Client: My target is a nucleotidyltransferase domain-containing protein from Candidatus Nanohaloarchaeota archaeon SVXNc: MIKDLTKTEREVLDYFVRTPEEIHVRGLSKKIEVPYSSTRSALNGLEEKGFLESNKESKMTFYYPTEQRFRKAKKVLNLEKLEQSKVSEFLEKELKPEAVVLFGSYLDGRDRAESDIDIAVIGGREKRLDLTSFEKELGRKIQLTRIEDLGNENEEFKNTLANGMVLAGYLDVTS

The starting design is a 64-residue minibinder: MSEEEELEELREEAREEGVPEEEFVEAARFLIEEGFSVSFLLRLFRRTRNRSFFRRFRRLFRRR

This is the structural model for those sequences.
């Protein structure tokens, strides 16, 4: 599992979260600035663990992410990064909301490199926030949706939030 | 922190919140096996007010 990854394997996995296109060992070594032998070992380890597959073309081996195992890993990495950023704590402190809910592709592990992080904030105080430092740390824009009263939202959106992940507070979709 | 110490931290949290220890730890263990740290899970649990948090999170993570 992800807990059993070496530091270099984690760095390689992190690269593919942002850049899913296939790449050969030397190309990746340059991109992540890790020596060739360490990069090759990490790629082999990730393939053995099912996160990557390889394809040999001519005399080069190219690696790319698997659809199922890699997606699960991406969900864990996304949530870990979001928690480490402390953005949920910041939103809780500054807005004192009823709930903070993560939803959309970042939660589902279906995000692309350019995808926003979708966060809904239910209730709380009206306040202008600067999320720039969090966005830089996460490498993504945060799409913040401010909702004063969930009861006023359409049923499709309420279902989306009900199937989201509560990061802080309590979400009541029945009222 | 060892696996035994992490599991004991989860059991203590369950006792403090008055939730069934076995179900709480079993749901958290599933998420730990998928790669979440105990500290992440506990911080998130403490920020939410849902006694069934890990059961809901496990279901959401596994099935979505």

Where does it sit?

Consultant: It lies across the target helix bearing Lys75, Val76, Leu79 and Glu83 and the strand from Met165 to Ala168, with Glu89 and Glu92 nearby. Every structure and change in binding here is computed, not measured.

Client: Take F57L, L60I and R62E, all in binder helix 4. Phe57 packs on target Leu79 and Met165, Leu60 on Asn163 and Met165, and Arg62 has no steady contact. Does this variant bind more tightly?

Consultant: Yes, far more tightly by prediction, so it becomes the running best. Leu57 keeps only Met165, Ile60 packs on Leu107 and Met165 and makes a backbone hydrogen bond to Lys75, and Glu62 stays free. Binder Ser37 gains a hydrogen bond to Glu80, and Arg63 a salt bridge with Asp108. The helix may seat better, but no single mutation can take the credit.

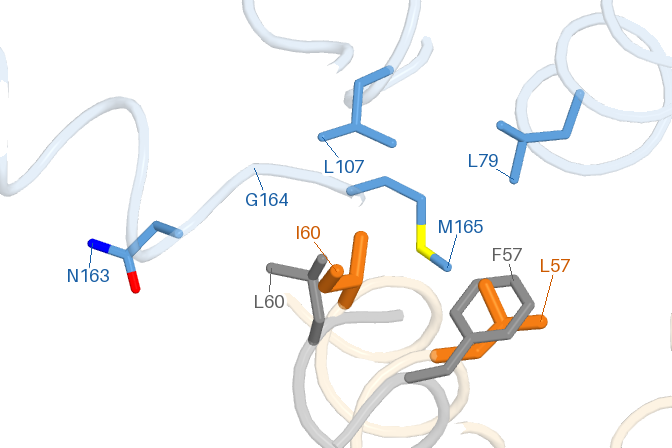
L60I and F57L near target Leu79, Leu107 and Met165, with old side chains gray, new ones orange and target residues blue. Dashes in these pictures mark polar contacts in a single prediction; the description keeps to bonds found in a majority of the models.

Client: Next are E9A, S52G and F61M. Only Phe61 has steady contacts, against target Lys72, Lys75 and Val76. Is this a stronger binder than the running best, or a weaker one?

Consultant: A stronger one in the prediction, and all three mutations carry forward. Met61 covers the same residues without the backbone hydrogen bond to Lys75, and binder Phe36 now reaches Glu80. Flexible methionine may fit better against valine and the lysines' hydrocarbon stems, though the other mutations could contribute.

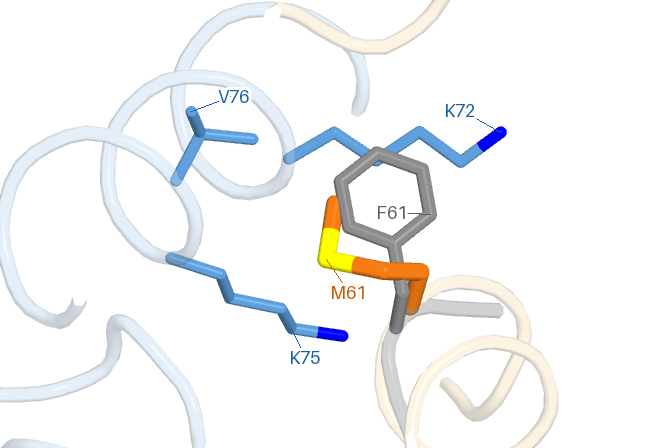
F61M beside target Lys72, Lys75 and Val76.

Client: Consider E33L, G35D and R47Q. Glu33 rests on target Met1, and Gly35 grazes Val76 and Glu80. Arg47, in helix 3, forms salt bridges with Glu83 and Glu89 and hydrogen bonds to the Leu167 and Gly169 backbone. True or false: this variant binds less tightly.

Consultant: True, it is predicted to bind far less tightly, with no reliable placement on the target. Glutamine cannot form those salt bridges, and Asp35 puts negative charge near Glu80. Either could hurt.

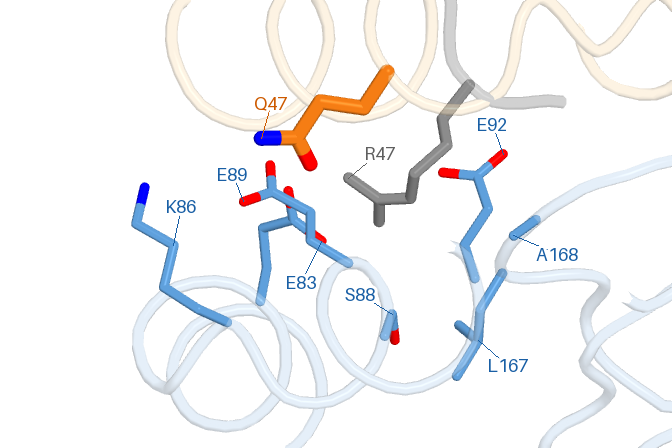
R47Q overlaid on the earlier pose, near target Glu83, Glu89 and Glu92.

Client: Tell me if E33W, R47M and M61Q compromise binding. Glu33 touches target Met1, Arg47 pairs with the glutamates, and Met61 lies against Lys72, Lys75 and Val76.

Consultant: Yes, predicted binding is badly compromised, and no convincing complex emerges. Met47 offers length without charge, while Gln61 brings a polar group to a nonpolar contact. Both are plausible causes, as is the bulk of Trp33.

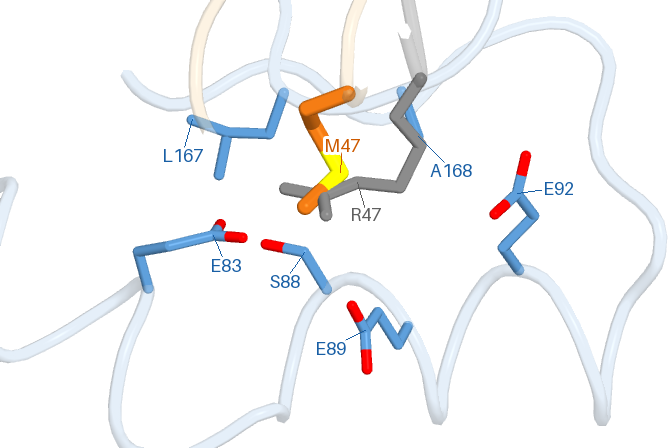
R47M overlaid on the earlier pose, near target Glu83, Glu89 and Leu167.

Client: Ile60 packs on target Leu107 and Met165. So if I introduce I60L alone, does binding go down?

Consultant: No, it holds about steady in the prediction. Leucine makes the same contacts, so either isomer seems to serve in this background. The running best keeps Ile60.

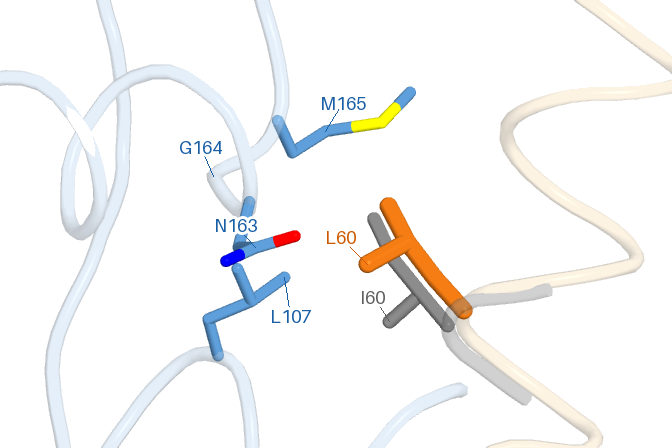
I60L beside target Leu107 and Met165.

Client: Now I32F, R47H and M61Y. Ile32 brushes target Met1 and Lys3, Arg47 bridges Glu83 and Glu89, and Met61 covers Lys72, Lys75 and Val76. Does this variant bind more tightly?

Consultant: No; modelled binding is far weaker, and its position is uncertain. Histidine is short and mostly uncharged, probably a poor partner for the glutamates. The other two rings may also crowd the interface.

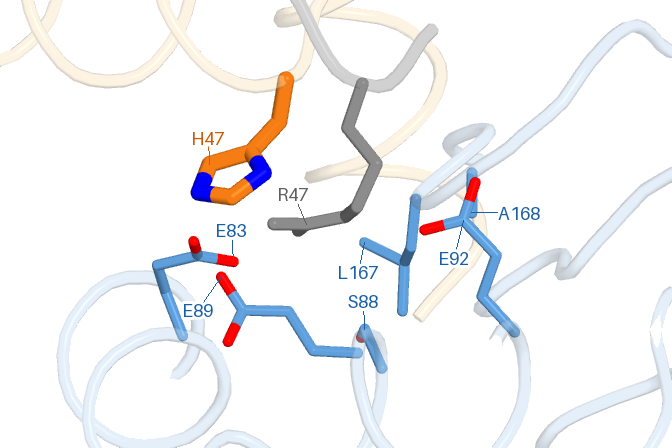
R47H overlaid on the earlier pose, near target Glu83, Glu89 and Glu92.

Client: Arg56, in helix 4, hydrogen bonds to the backbone of target Ala162 and Gly164. Which better describes the R56S variant: stronger or weaker?

Consultant: Neither; it is expected to bind about equivalently. Ser56 makes no steady contact, so those bonds appear to add little, perhaps because water can replace them. Arg56 stays.

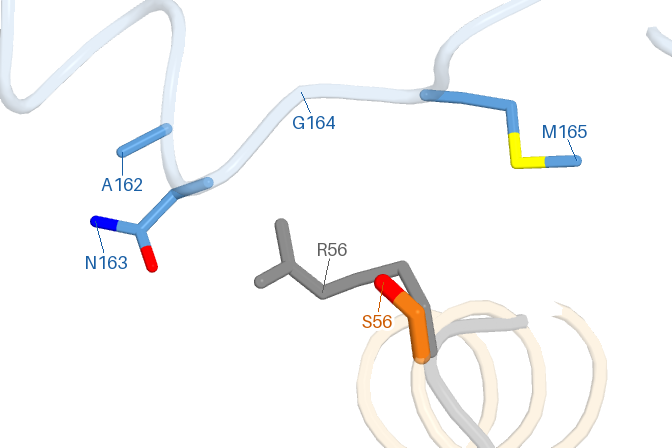
R56S near target Ala162 and Gly164.

Client: Take R47K, R56Q and R64Q. Arg47 pairs with target Glu83 and Glu89, Arg56 bonds to Ala162 and Gly164, and the terminal Arg64 makes backbone hydrogen bonds to Arg71 and Arg110. True or false: this variant binds less tightly.

Consultant: False; predicted binding is roughly equal, and the running best stands. Lys47 keeps both salt bridges and adds a hydrogen bond to Ser88, despite losing some packing. Gln56 keeps its bonds, and Gln64 retains only Arg110. Beside the uncharged replacements, this suggests that positive charge is what counts at position 47.

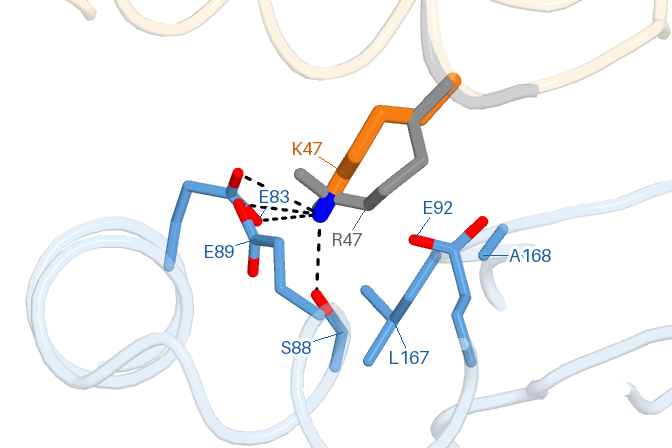
R47K among target Glu83, Ser88 and Glu89.

Client: Tell me if G35L, F40W and F53Y compromise binding. Gly35 skims target Val76 and Glu80, Phe40 in helix 3 packs on Leu79, Glu80 and Glu83, and Phe53 on Met165.

Consultant: Yes, severely by prediction, leaving no dependable binding geometry. All three add bulk, and Leu35 may also strain a loop that relies on glycine's flexibility. Their effects cannot be separated.

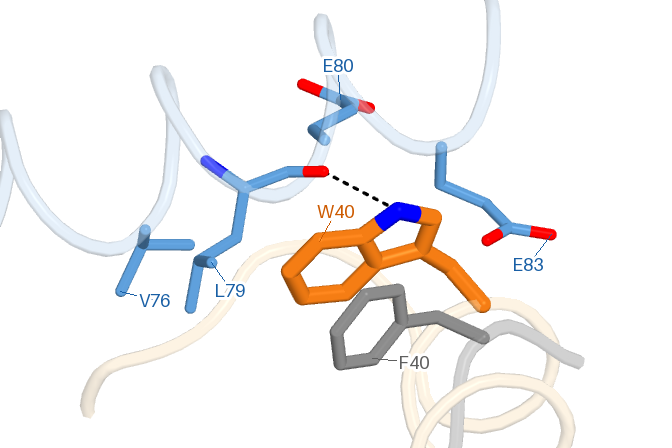
F40W beside target Leu79, Glu80 and Glu83.

Client: Phe36, in a loop, packs on target Val76, Leu79 and Glu80. Leu44 touches Leu167, and Arg63 pairs with Asp108. If I introduce F36D, L44I and R63S, does binding go down?

Consultant: Yes, the prediction drops sharply, with no credible docking. Asp36 swaps a hydrophobic ring for negative charge near Glu80, and Ser63 cannot form the salt bridge. Either seems costly, though Ile44 may share the blame.

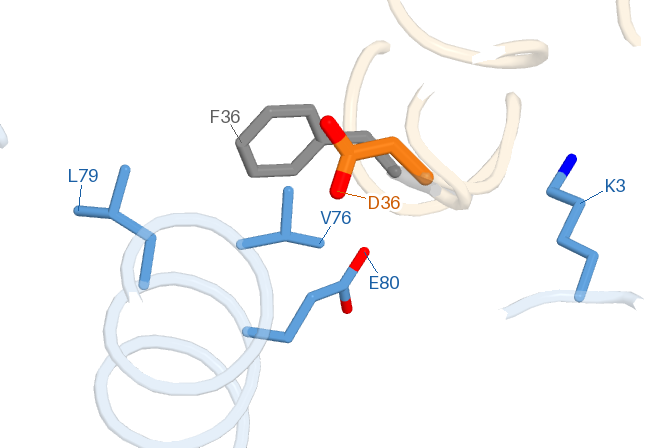
F36D overlaid on the earlier pose, near target Val76, Leu79 and Glu80.

Client: Ile32, in helix 2, only brushes target Met1 and Lys3. Does the I32V variant bind more tightly than the running best?

Consultant: Yes, it is predicted to, and it becomes the running best. Val32 just grazes Lys3, while binder Thr48 gains packing on Ala168. The smaller side chain may let the binder settle differently, but its own contacts don't explain the gain.

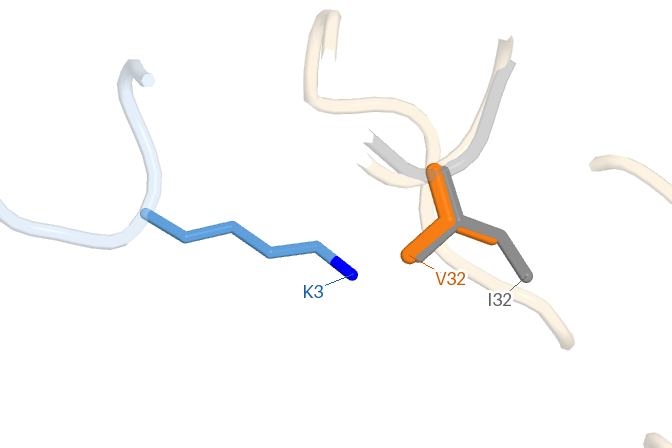
I32V near target Lys3.

Client: Binder Glu3, in helix 1, makes only glancing contact with target Lys3. Is E3L stronger or weaker?

Consultant: Much weaker, as modelled. Leu3 has no steady contact, and binder Ser37 loses its hydrogen bond to Glu80. Lost attraction to the lysine might contribute, but so faint a contact hardly explains the drop.

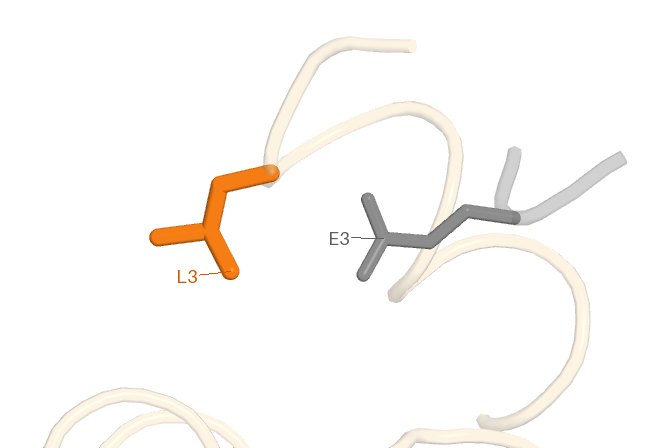
E3L, with the old binder overlaid on the new pose and no target residue close enough to draw.

Client: Return to I60L, now with Val32 present. Ile60 still packs on target Leu107 and Met165. True or false: this variant binds less tightly.

Consultant: True, predicted binding is weaker. Leu60 keeps the same partners, so the contacts give no reason. Since this swap is neutral in the earlier background, any preference for isoleucine seems to depend on context.

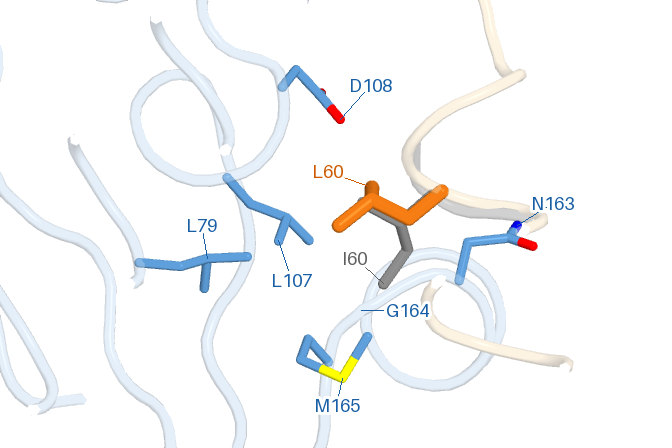
I60L near target Leu79, Leu107 and Met165.

Client: Phe40 lies on target Leu79, Glu80 and Glu83. Tell me if F40H alone compromises binding.

Consultant: Yes, the predicted loss is large, and the binder finds no well-defined position. This isolates position 40. A smaller, polar ring probably covers Leu79 and the glutamate stems less well.

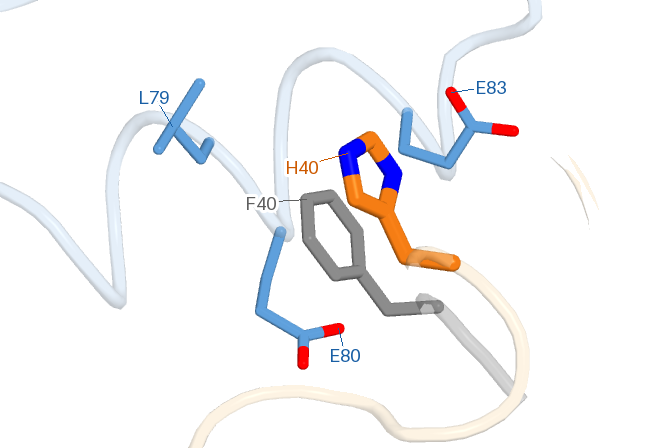
F40H overlaid on the earlier pose, beside target Leu79, Glu80 and Glu83.

Client: Glu33 shares a backbone hydrogen bond with target Met1, Leu57 packs on Met165, and Ile60 on Leu107 and Met165. With E33Q, L57M and I60V, does binding go down?

Consultant: Yes, it drops steeply in the prediction. Met57 and Val60 keep their partners, but Gln33 only grazes Met1, and binder Phe36 and Ser37 both lose Glu80. A new hydrogen bond from Arg47 to Ser88 apparently cannot compensate. Even conservative mutations, combined, may shift the fit.

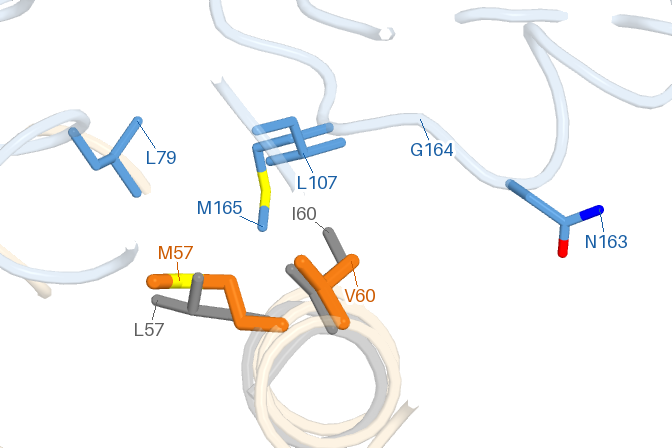
I60V and L57M near target Leu79, Leu107 and Met165.

Client: Consider E3D, F40Y and R56Y. Glu3 brushes target Lys3, Phe40 covers Leu79, Glu80 and Glu83, and Arg56 contacts Ala162, Gly164 and Met165. Does this variant bind more tightly?

Consultant: No; computed binding is far weaker, with no trustworthy arrangement. Tyrosine's hydroxyl may not fit at position 40, consistent with the tryptophan and histidine results, but Asp3 and Tyr56 remain suspects.

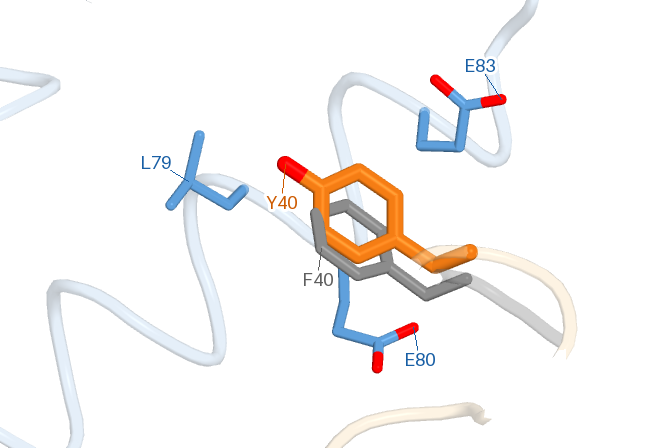
F40Y overlaid on the earlier pose, beside target Leu79, Glu80 and Glu83.

Client: Met61 packs on target Lys72, Lys75 and Val76. Which better describes the reversion M61F: stronger or weaker?

Consultant: Much weaker, by prediction. Phe61 keeps those partners and regains the backbone hydrogen bond to Lys75, yet binder Phe36 loses Glu80 and Thr48 loses Leu167 and Ala168. The rigid ring may tilt the binder, which would support methionine's part in the earlier gain.

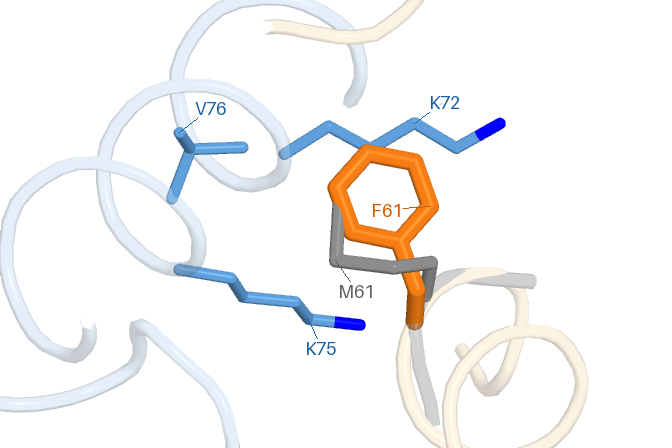
M61F beside target Lys72, Lys75 and Val76.

Client: Which design is best overall?

Consultant: The one carrying E9A, I32V, S52G, F57L, L60I, F61M and R62E. It has a confidently modelled interface and is predicted to bind far better than the start: MSEEEELEALREEAREEGVPEEEFVEAARFLVEEGFSVSFLLRLFRRTRNRGFFRRLRRIMERR

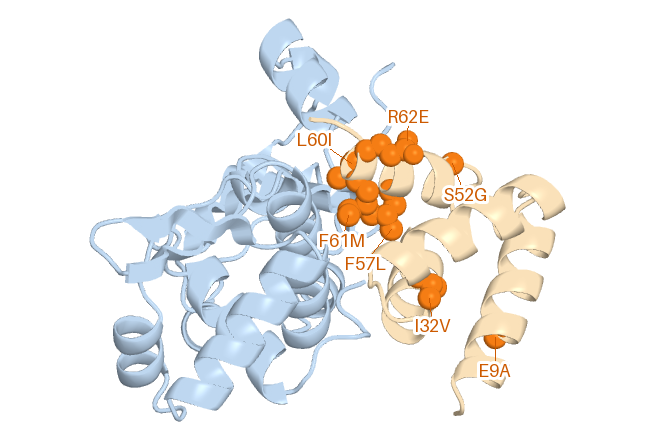
The final complex, with the target pale blue, the binder pale orange and side chains that differ from the start as orange spheres.

Client: So what does this target want from a binder?

Consultant: The predictions favor closely fitted hydrophobic side chains with positive charge alongside. That means phenylalanine at binder position 40, and probably 36, over target Leu79; Leu57 and Ile60 against Met165; and flexible methionine at 61 against Lys72, Lys75 and Val76. Position 47 appears to need arginine or lysine for Glu83 and Glu89, while Arg63 pairs with Asp108. At the edge, valine beats isoleucine at 32, and 56 tolerates serine or glutamine.

They argue against histidine at 40, phenylalanine at 61 and leucine in place of binder Glu3. Less certainly, because these come in combinations, they disfavor larger rings at 40, an uncharged residue at 47 and acidic side chains near target Glu80.